# A nanobody against the helical face of a DUF1857 protein

A phenylalanine on a helix marks this site on the target, a DUF1857 domain-containing protein from Pseudomonadota. Other nonpolar side chains accompany it, along with glutamines and a few charged residues.

Target sequence: MKFEHLVQINDPSLPGIDWLTRQQLWFGLVARAWKPTRFVLGLEDAQVMQTSQEGNITTLARVLNYGPFQIEDTIELIEEDRTETRIVANQFCGDSTLTISIEEPESGELWLRFQYQVSDVPSSAGGSEVSSHDVDEIRKQAYRAADIDTVRMIRELAMAMPAQQPDNRKDH

Starting nanobody sequence: QLQLVESGGGLVQAGGSLRLSCTASGSIDFMGWFRQGPGKEREFVAVIMREFGLTYYVDSVKGRFTISRDNAKNTLYLQMNSLKSEDTAVYYCAAWDLDDPSDFYWGKGTRVTVSS

This is the structural model for those sequences.
């Protein structure tokens, strides 16, 4: 399955939302890469096992714990441009890639493009196989919802930094 | 509960330099600096991520201030160069994590006074 969609970050027709800078949006994408448990439904734990950096590209090797199983992936962070995630096939998902790209067709009009390439898991057809193989539309709906929620969480992270007051302490 | 202790504030001449420190009692995702000038609202200054060391600064301090972190010591630094009178403020160390980005741990603050 290949699937892509856009999520608008800065919408000039919506006066009720604060605009993000490219740097704030990037900060949120890097935060997602380092601590994906807040962003990814069903992910119970994530550990960054190795980090390397070459020029403007940082690569993380991660172990992702979904409870009953673990997967390993790599994510490349291309500074202020995009992230590229690669997952090796397992019992619950095929070989897959996710690319999240920052697009700015007009100055300040930021968008995220989410591009999925997902291979079907060559799983057994145990019991009723009919519904499990025809799940592409359900999968696309889940990706859209998760990606919209990712943008909401990135926005919350970016807006939290300027709004805090000293009397919001947790140090009691 | 995370505790944050700032130090390094003081009186400095305009154009001078000062280094603030903040020691945390534990490790947390983000650490940063906020400041409150006389008669002003508190404003964000800078943040650094625990891992990777990604930083973000308010525009008014870019190129003059450098945030850094010593993860082995759980210590946050703010190197302030080319200080201006408008940098006069109480500087607060803050810490938060991704799971609750609207709920911060705060230090007690350290005063920086920049005289002309």
């Amino acid at each position: 399955m290949k699937f892509e969609h856009l999520v608008q970050i800065n919408d000039p027709s919506l006066p009720g939302i604060d605009w993000l800078t490219r740097q704030q949006l990037w900060f949120g994408l890097v935060a997602r890469a380092w601590k994906p448990t807040r962003f990814v439904l069903g992910l119970e734990d994530a550990q960054v096992m190795q980090t390397s950096q070459e020029g403007n590209i940082t690569t993380l090797a991660r172990v992702l714990n979904y409870g009953p199983f673990q997967i390993e992936d790599t994510i490349e962070l291309i500074e202020e441009d995009r992230t590229e995630t690669r997952i090796v096939a397992n019992q619950f998902c095929g070989d897959s890639t996710l690319t999240i790209s920052i697009e700015e067709p007009e100055s300040g009009e930021l968008w995220l493009r989410f591009q999925y390439q997902v291979s079907d898991v060559p799983s057994s057809a145990g019991g009723s196989e009919v519904s499990s193989h025809d799940v592409d539309e359900i999968r696309k709906q889940a990706y859209r919802a998760a990606d919209i929620d990712t943008v909401r969480m990135i926005r919350e992270l970016a807006m939290a930094m300027p709004a805090q007051q000293p009397d919001n302490r947790k140090d009691h | 509960q995370l505790q944050l202790v700032e130090s390094g504030g003081g009186l400095v001449q305009a154009g001078g330099s000062l280094r603030l420190s903040c020691t945390a009692s534990g490790s947390i995702d983000f650490m940063g600096w906020f400041r409150q000038g006389p008669g002003k609202e508190r404003e964000f200054v800078a943040v650094i991520m625990r891992e990777f060391g990604l930083t973000y600064y308010v525009d008014s301090v870019k190129g003059r201030f450098t945030i850094s972190r010593d993860n082995a010591k759980n210590t946050l630094y703010l190197q302030m160069n080319s200080l201006k009178s408008e940098d006069t403020a109480v500087y607060y160390c803050a810490a938060w994590d991704l799971d609750d980005p609207s709920d911060f741990y705060w230090g007690k603050g350290t005063r920086v006074t920049v005289s002309s």

Numbering runs sequentially along each chain and follows no antibody scheme. All structures and binding outcomes here are computed predictions, not measurements.

That phenylalanine is target Phe27, and in the starting design it touches binder Phe30, Val47, Leu54 and Tyr56. Each variant below makes one swap in the binder and is compared with the baseline, the best design up to that point.

## The CDR3 and CDR2 loops

Predicted binding with D103Y, in CDR3, improves greatly. Neither the aspartate nor the tyrosine holds a steady contact with the target, so the effect is probably indirect. The binder shifts: its Phe44 meets target Pro162, its Asp59 forms a backbone hydrogen bond with target Ala163, and its Met49 leaves target Trp34. D103Y joins the baseline.

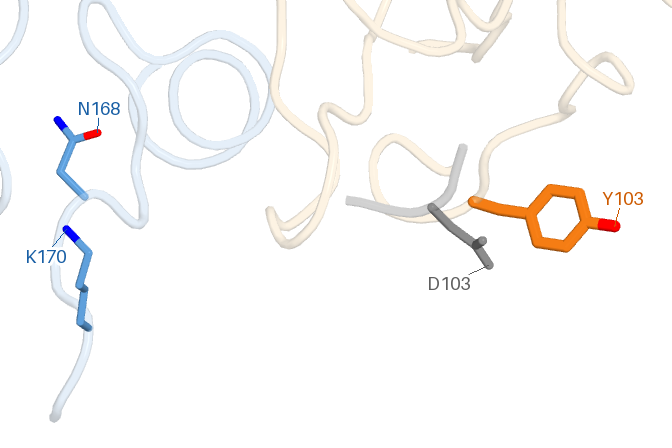
D103Y, with the old side chain gray, the new one orange, and target Asn168 and Lys170 blue. Here and below, any dashes link polar atoms that lie close in one sampled model; only those that persist from model to model count as bonds in the text.

Modelling P101L, in the same loop, suggests poorer binding. The proline only grazes target Arg38, whereas leucine rests against target Glu156 and Leu157. However, binder Asp59 loses its backbone hydrogen bond, and binder Asp97 its salt bridge to target Lys35. Proline restricts the backbone, so it may be holding the loop in a useful shape.

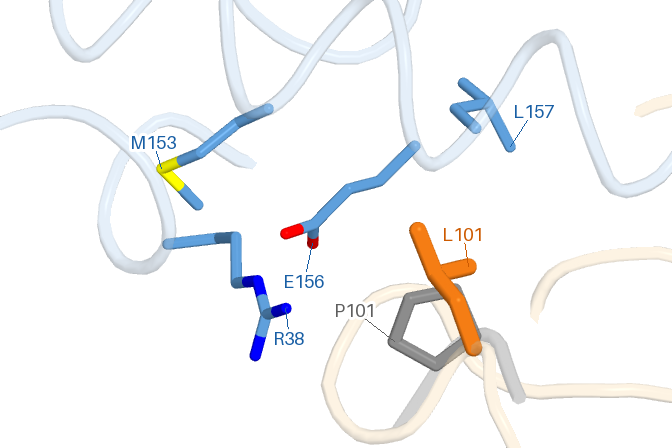
P101L beside target Arg38, Met153, Glu156 and Leu157.

Predicted affinity for the F52L variant goes down. This CDR2 phenylalanine reaches target Val30, Trp34, Thr58 and Leu77, while leucine keeps only Trp34. The pose also moves, bringing binder Asp99 onto target Lys35 and parting binder Val58 and Asp59 from target Gln164 and Ala163. The contacts do not settle which change carries the cost.

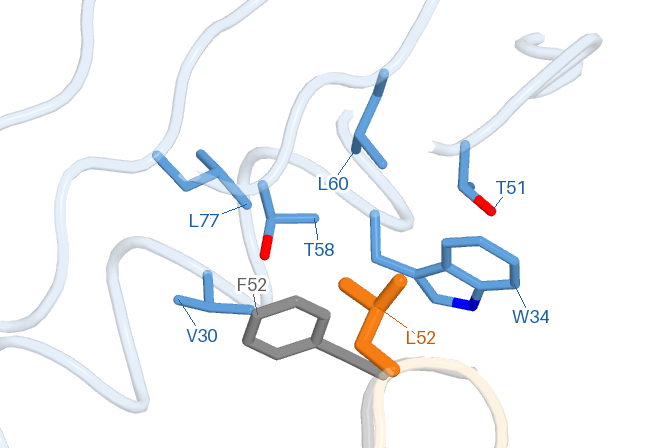
F52L with target Val30, Trp34, Thr58 and Leu77.

Modelled binding with M49F, also in CDR2, worsens sharply. The methionine lies across target Phe27, Val30 and Ala31, and with phenylalanine the binder cannot be placed reliably. A flexible, unbranched chain may follow this helix surface in a way that a rigid ring cannot.

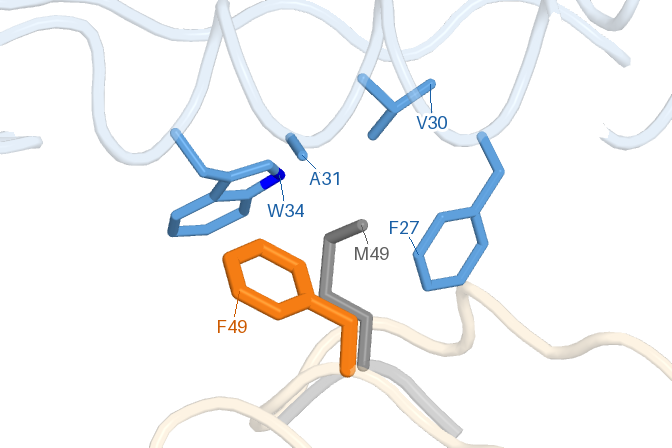
M49F beside target Phe27, Val30, Ala31 and Trp34.

The prediction for F104L, back in CDR3, points to better binding. Phenylalanine rests on target Ala160, which the smaller leucine only brushes. Binder Trp96 also leaves target Met161, and binder Arg50 approaches the similarly charged target Lys35. These changes do not explain the gain. F104L is carried forward with D103Y.

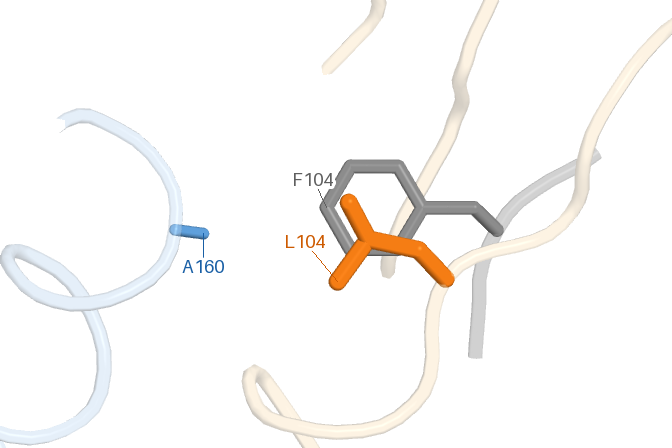
F104L next to target Ala160.

## The surface around target Gln23 and Phe27

Predicted affinity for the Y56N variant falls steeply. Binder Tyr56, just past CDR2, spans target Gln23, Gln24 and Met161, and asparagine yields no dependable model of the complex. The short amide probably lacks the reach and broad face needed to join these two stretches of the target.

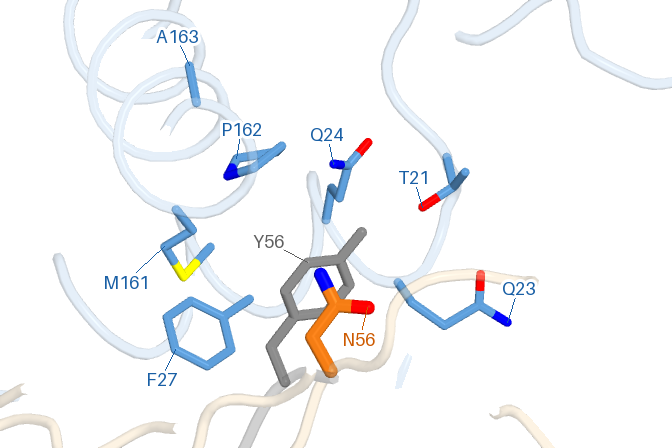
Y56N among target Gln23, Gln24, Phe27 and Met161.

Computed binding with Y56Q worsens greatly. Glutamine lies against target Gln23, Gln24 and Phe27 and hydrogen bonds to the Gln23 backbone, but misses Met161. Binder Trp96 picks up that methionine, while binder Glu43 leaves target Gln165. A new hydrogen bond apparently cannot replace what the tyrosine ring supplies.

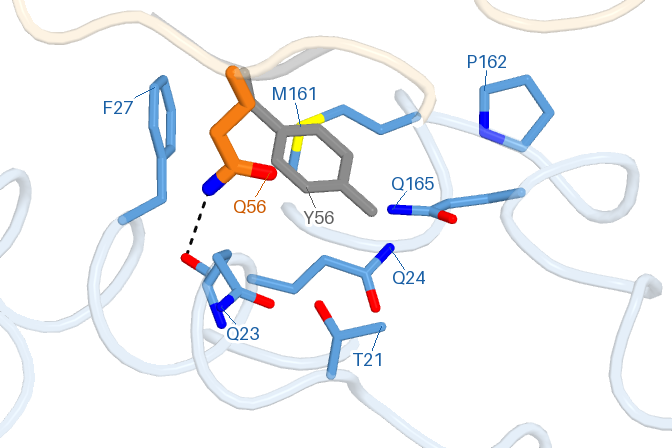
Y56Q with target Gln23, Gln24, Phe27, Met161 and Gln165.

Modelling L54W suggests much poorer binding. This CDR2 leucine sits against target Phe27 and Val30, a natural match of nonpolar surfaces. With tryptophan, no convincing bound arrangement emerges, plausibly because the indole is too large for the space.

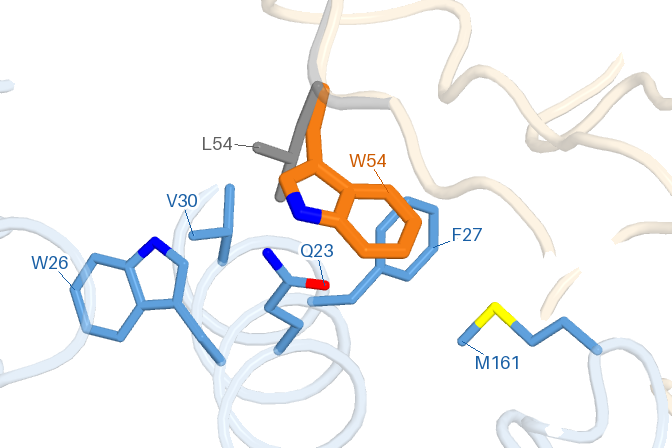
L54W laid onto the baseline pose, near target Trp26, Phe27 and Val30.

## The helices bearing target Trp34 and Leu157

Expected affinity for the P101M variant goes down. In the current baseline, the proline touches target Glu156 and Leu157. Methionine keeps both and adds target Met153, while binder Asp29 stops packing against target Lys35. Extra contact again fails to pay, consistent with a role for proline in shaping CDR3.

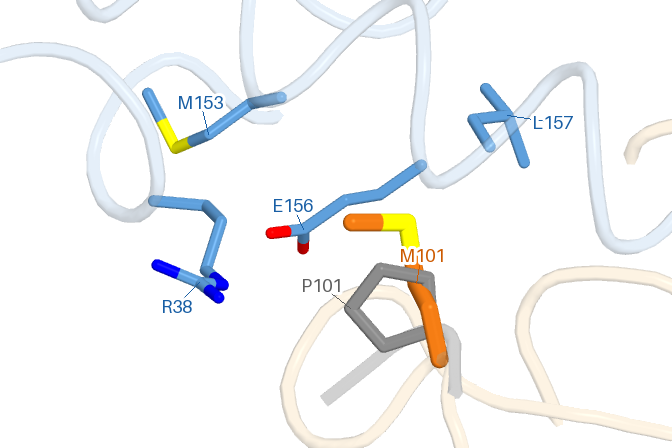
P101M beside target Arg38, Met153, Glu156 and Leu157.

Predicted binding with E51Q holds about level. Glutamate and glutamine both lean on target Trp34 from CDR2, so the charge seems dispensable here. Binder Asp29 loses its packing with target Lys35, and binder Arg50 moves away from that lysine. The baseline keeps the glutamate.

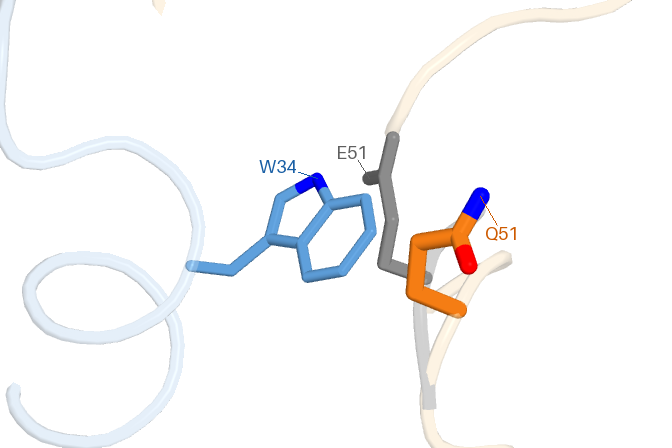
E51Q next to target Trp34.

The calculation for M49L suggests far poorer binding. Methionine covers target Phe27, Val30 and Ala31, but leucine leaves the binder's placement uncertain. The two are similar in size and both nonpolar, so, taken with M49F, this result implies that the unbranched shape matters.

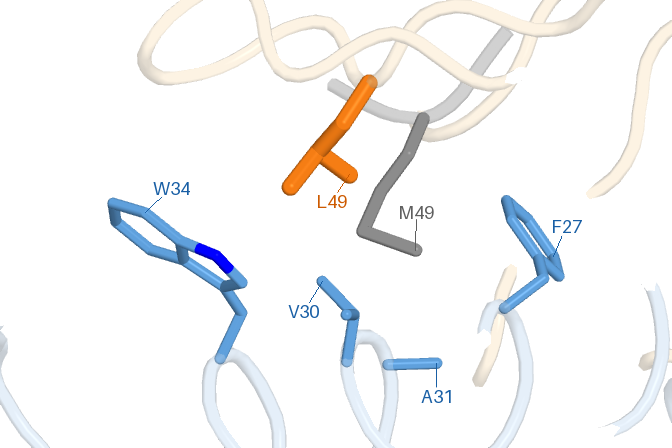
M49L with target Phe27, Val30, Ala31 and Trp34.

Predicted affinity for P101L, now on the baseline that includes F104L, drops sharply. Leucine touches target Glu156 and Leu157, just as proline does. Farther away, binder Glu43 loses its hydrogen bond and packing with target Gln165, and binder Arg50 leaves target Lys35. With the local partners unchanged, loop geometry remains a plausible cause.

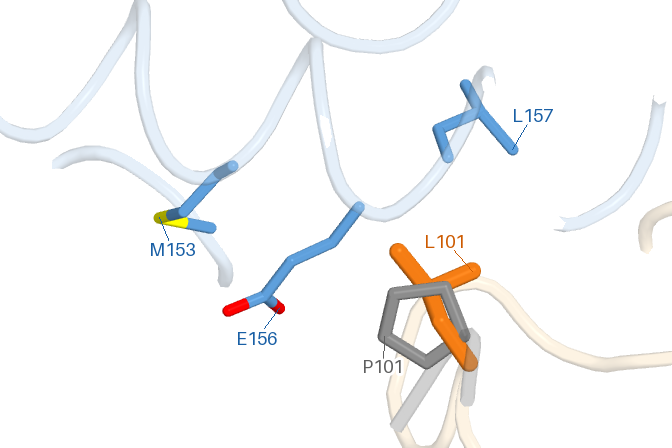
P101L near target Met153, Glu156 and Leu157.

## The patch around target Phe27 and Met161

Modelled binding with L54D worsens greatly. Aspartate scarcely reaches target Phe27 and Val30, where leucine sits closely. Binder Phe52 also leaves target Thr58 and binder Glu43 loses its hydrogen bond, although binder Trp96 gains target Met161. Taking a carboxylate out of water to face nonpolar side chains is probably costly. Together with L54W, this suggests limits on both polarity and size.

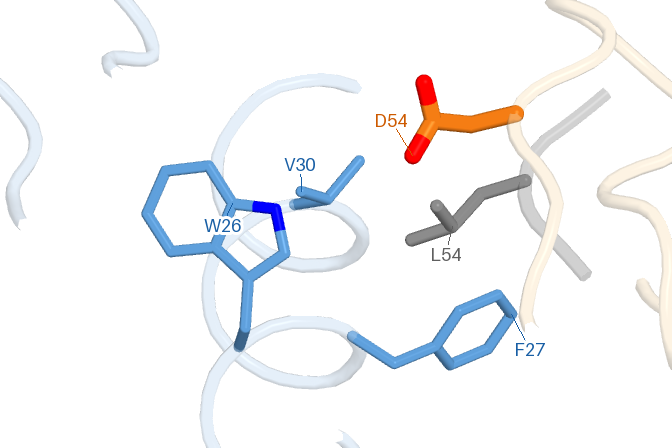
L54D beside target Trp26, Phe27 and Val30.

Modelling Y56H points to much weaker binding. Histidine keeps target Met161 and meets Phe27, but gives up tyrosine's contacts with Gln23 and Gln24. The hydrogen bond from binder Glu43 to target Gln165 goes too. Glutamine and histidine each keep a different side of the tyrosine's footprint, which suggests that the position needs to span both.

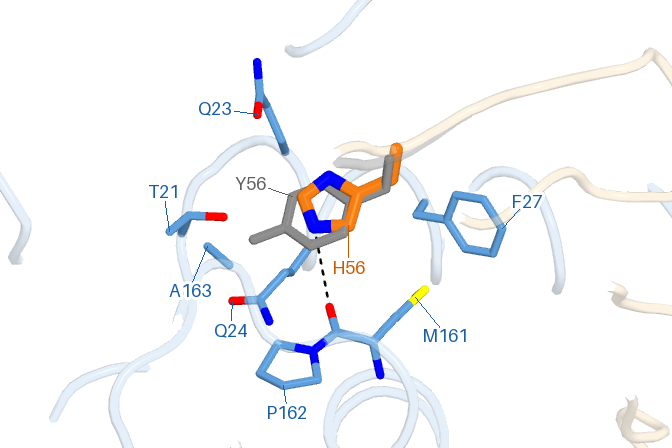
Y56H among target Gln23, Gln24, Phe27 and Met161.

Computed affinity for the W96V variant goes far down. In the baseline, this CDR3 tryptophan lies against target Ala160, and with valine there is no trustworthy pose. That contact seems modest for so large an effect, so the indole may also support the loop's own structure.

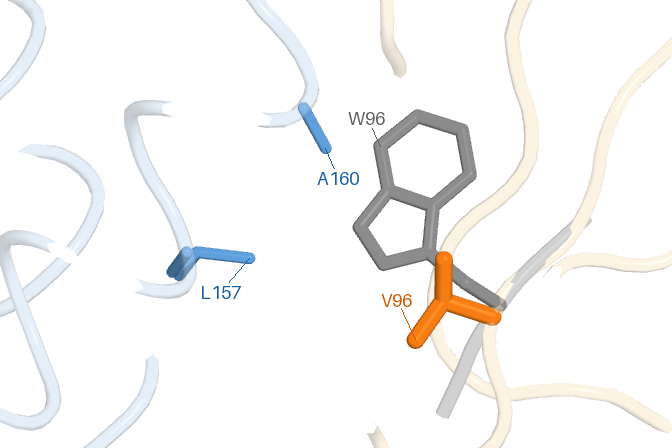
W96V laid onto the baseline pose, with target Leu157 and Ala160.

## Along the target from Phe27 to Phe39

Predicted binding with L98I worsens. The CDR3 leucine nestles against target Ala31, Lys35, Arg38 and Phe39. Isoleucine retains the backbone hydrogen bond to Arg38 but packs only against Ala31 and Lys35. As the binder shifts, its Met49 trades target Val30 for Trp34, its Glu51 forms a salt bridge with target Lys35, and its Glu43 leaves target Gln165. Branching closer to the backbone seems to fit less well.

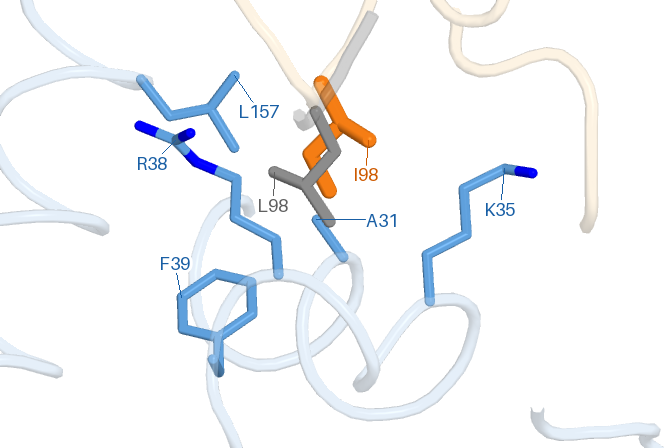
L98I with target Ala31, Lys35, Arg38 and Phe39.

The prediction for F30Y, in CDR1, indicates far poorer binding. Binder Phe30 bridges target Phe27 and Leu157, and with tyrosine the complex cannot be modelled with confidence. The only addition is a hydroxyl, which may find neither room nor a hydrogen bond partner in this nonpolar spot.

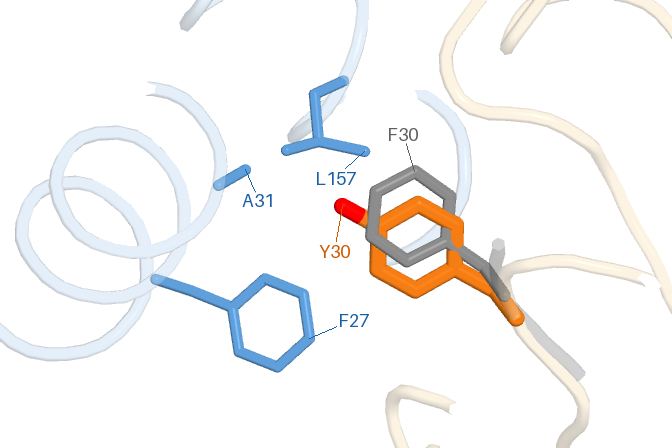
F30Y beside target Phe27, Ala31 and Leu157.

Predicted affinity for the F52A variant goes up. Phenylalanine touches target Val30, Trp34 and Thr58, and alanine only Trp34. Binder Glu43 loses its hydrogen bond, and binder Arg50 withdraws from target Lys35, which might ease repulsion but also happens in variants that fare worse. Leucine likewise keeps only Trp34, on an earlier baseline and with the opposite outcome, so the contacts leave the gain unexplained. F52A is kept.

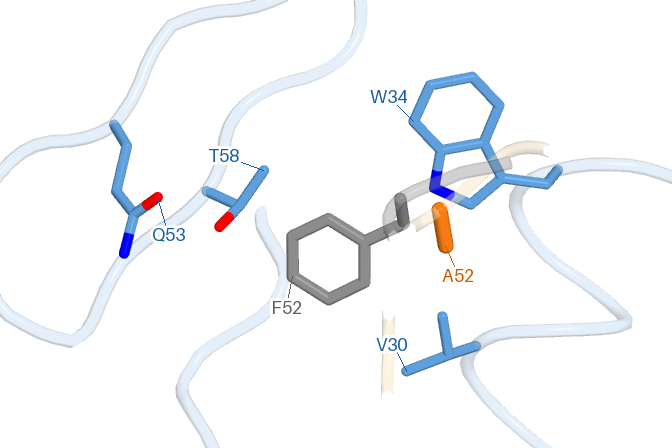
F52A with target Val30, Trp34, Gln53 and Thr58.

## The interface as a whole

The best design combines F52A, D103Y and F104L. Its predicted binding is far better than that of the start, and its interface is modelled with confidence.

Final sequence: QLQLVESGGGLVQAGGSLRLSCTASGSIDFMGWFRQGPGKEREFVAVIMREAGLTYYVDSVKGRFTISRDNAKNTLYLQMNSLKSEDTAVYYCAAWDLDDPSYLYWGKGTRVTVSS

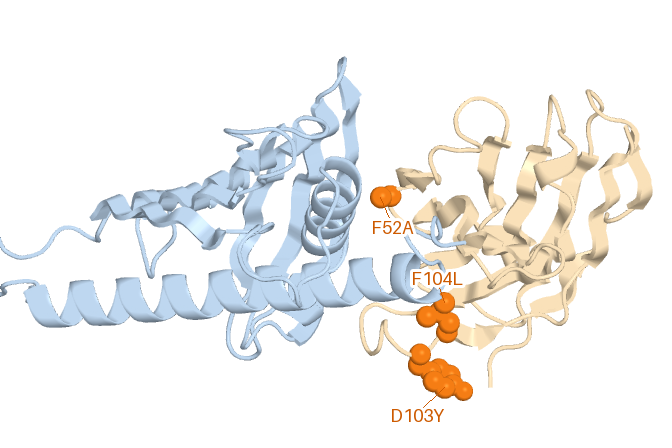
The final complex, with the target pale blue, the binder pale orange, and the side chains from F52A, D103Y and F104L as orange spheres.

The predictions favor a closely fitted, mostly nonpolar surface over target Phe27, Val30, Ala31, Leu157 and Met161. On the binder, that means a plain aromatic ring at 30, a flexible methionine at 49, a medium aliphatic side chain at 54, and a tyrosine at 56 reaching from target Gln23 to Met161. In CDR3, they favor a bulky tryptophan at 96, leucine at 98 against target Arg38 and Phe39, and proline at 101.

Around that core, the predictions prefer alanine at binder position 52, tyrosine over aspartate at 103 and leucine over phenylalanine at 104, although none of these adds a direct contact. Position 51 accepts glutamate or glutamine. The predictions argue against a hydroxyl at 30, a branch or ring at 49, negative charge or great bulk at 54, smaller side chains at 56 or 96, and trading Pro101 for a longer nonpolar residue.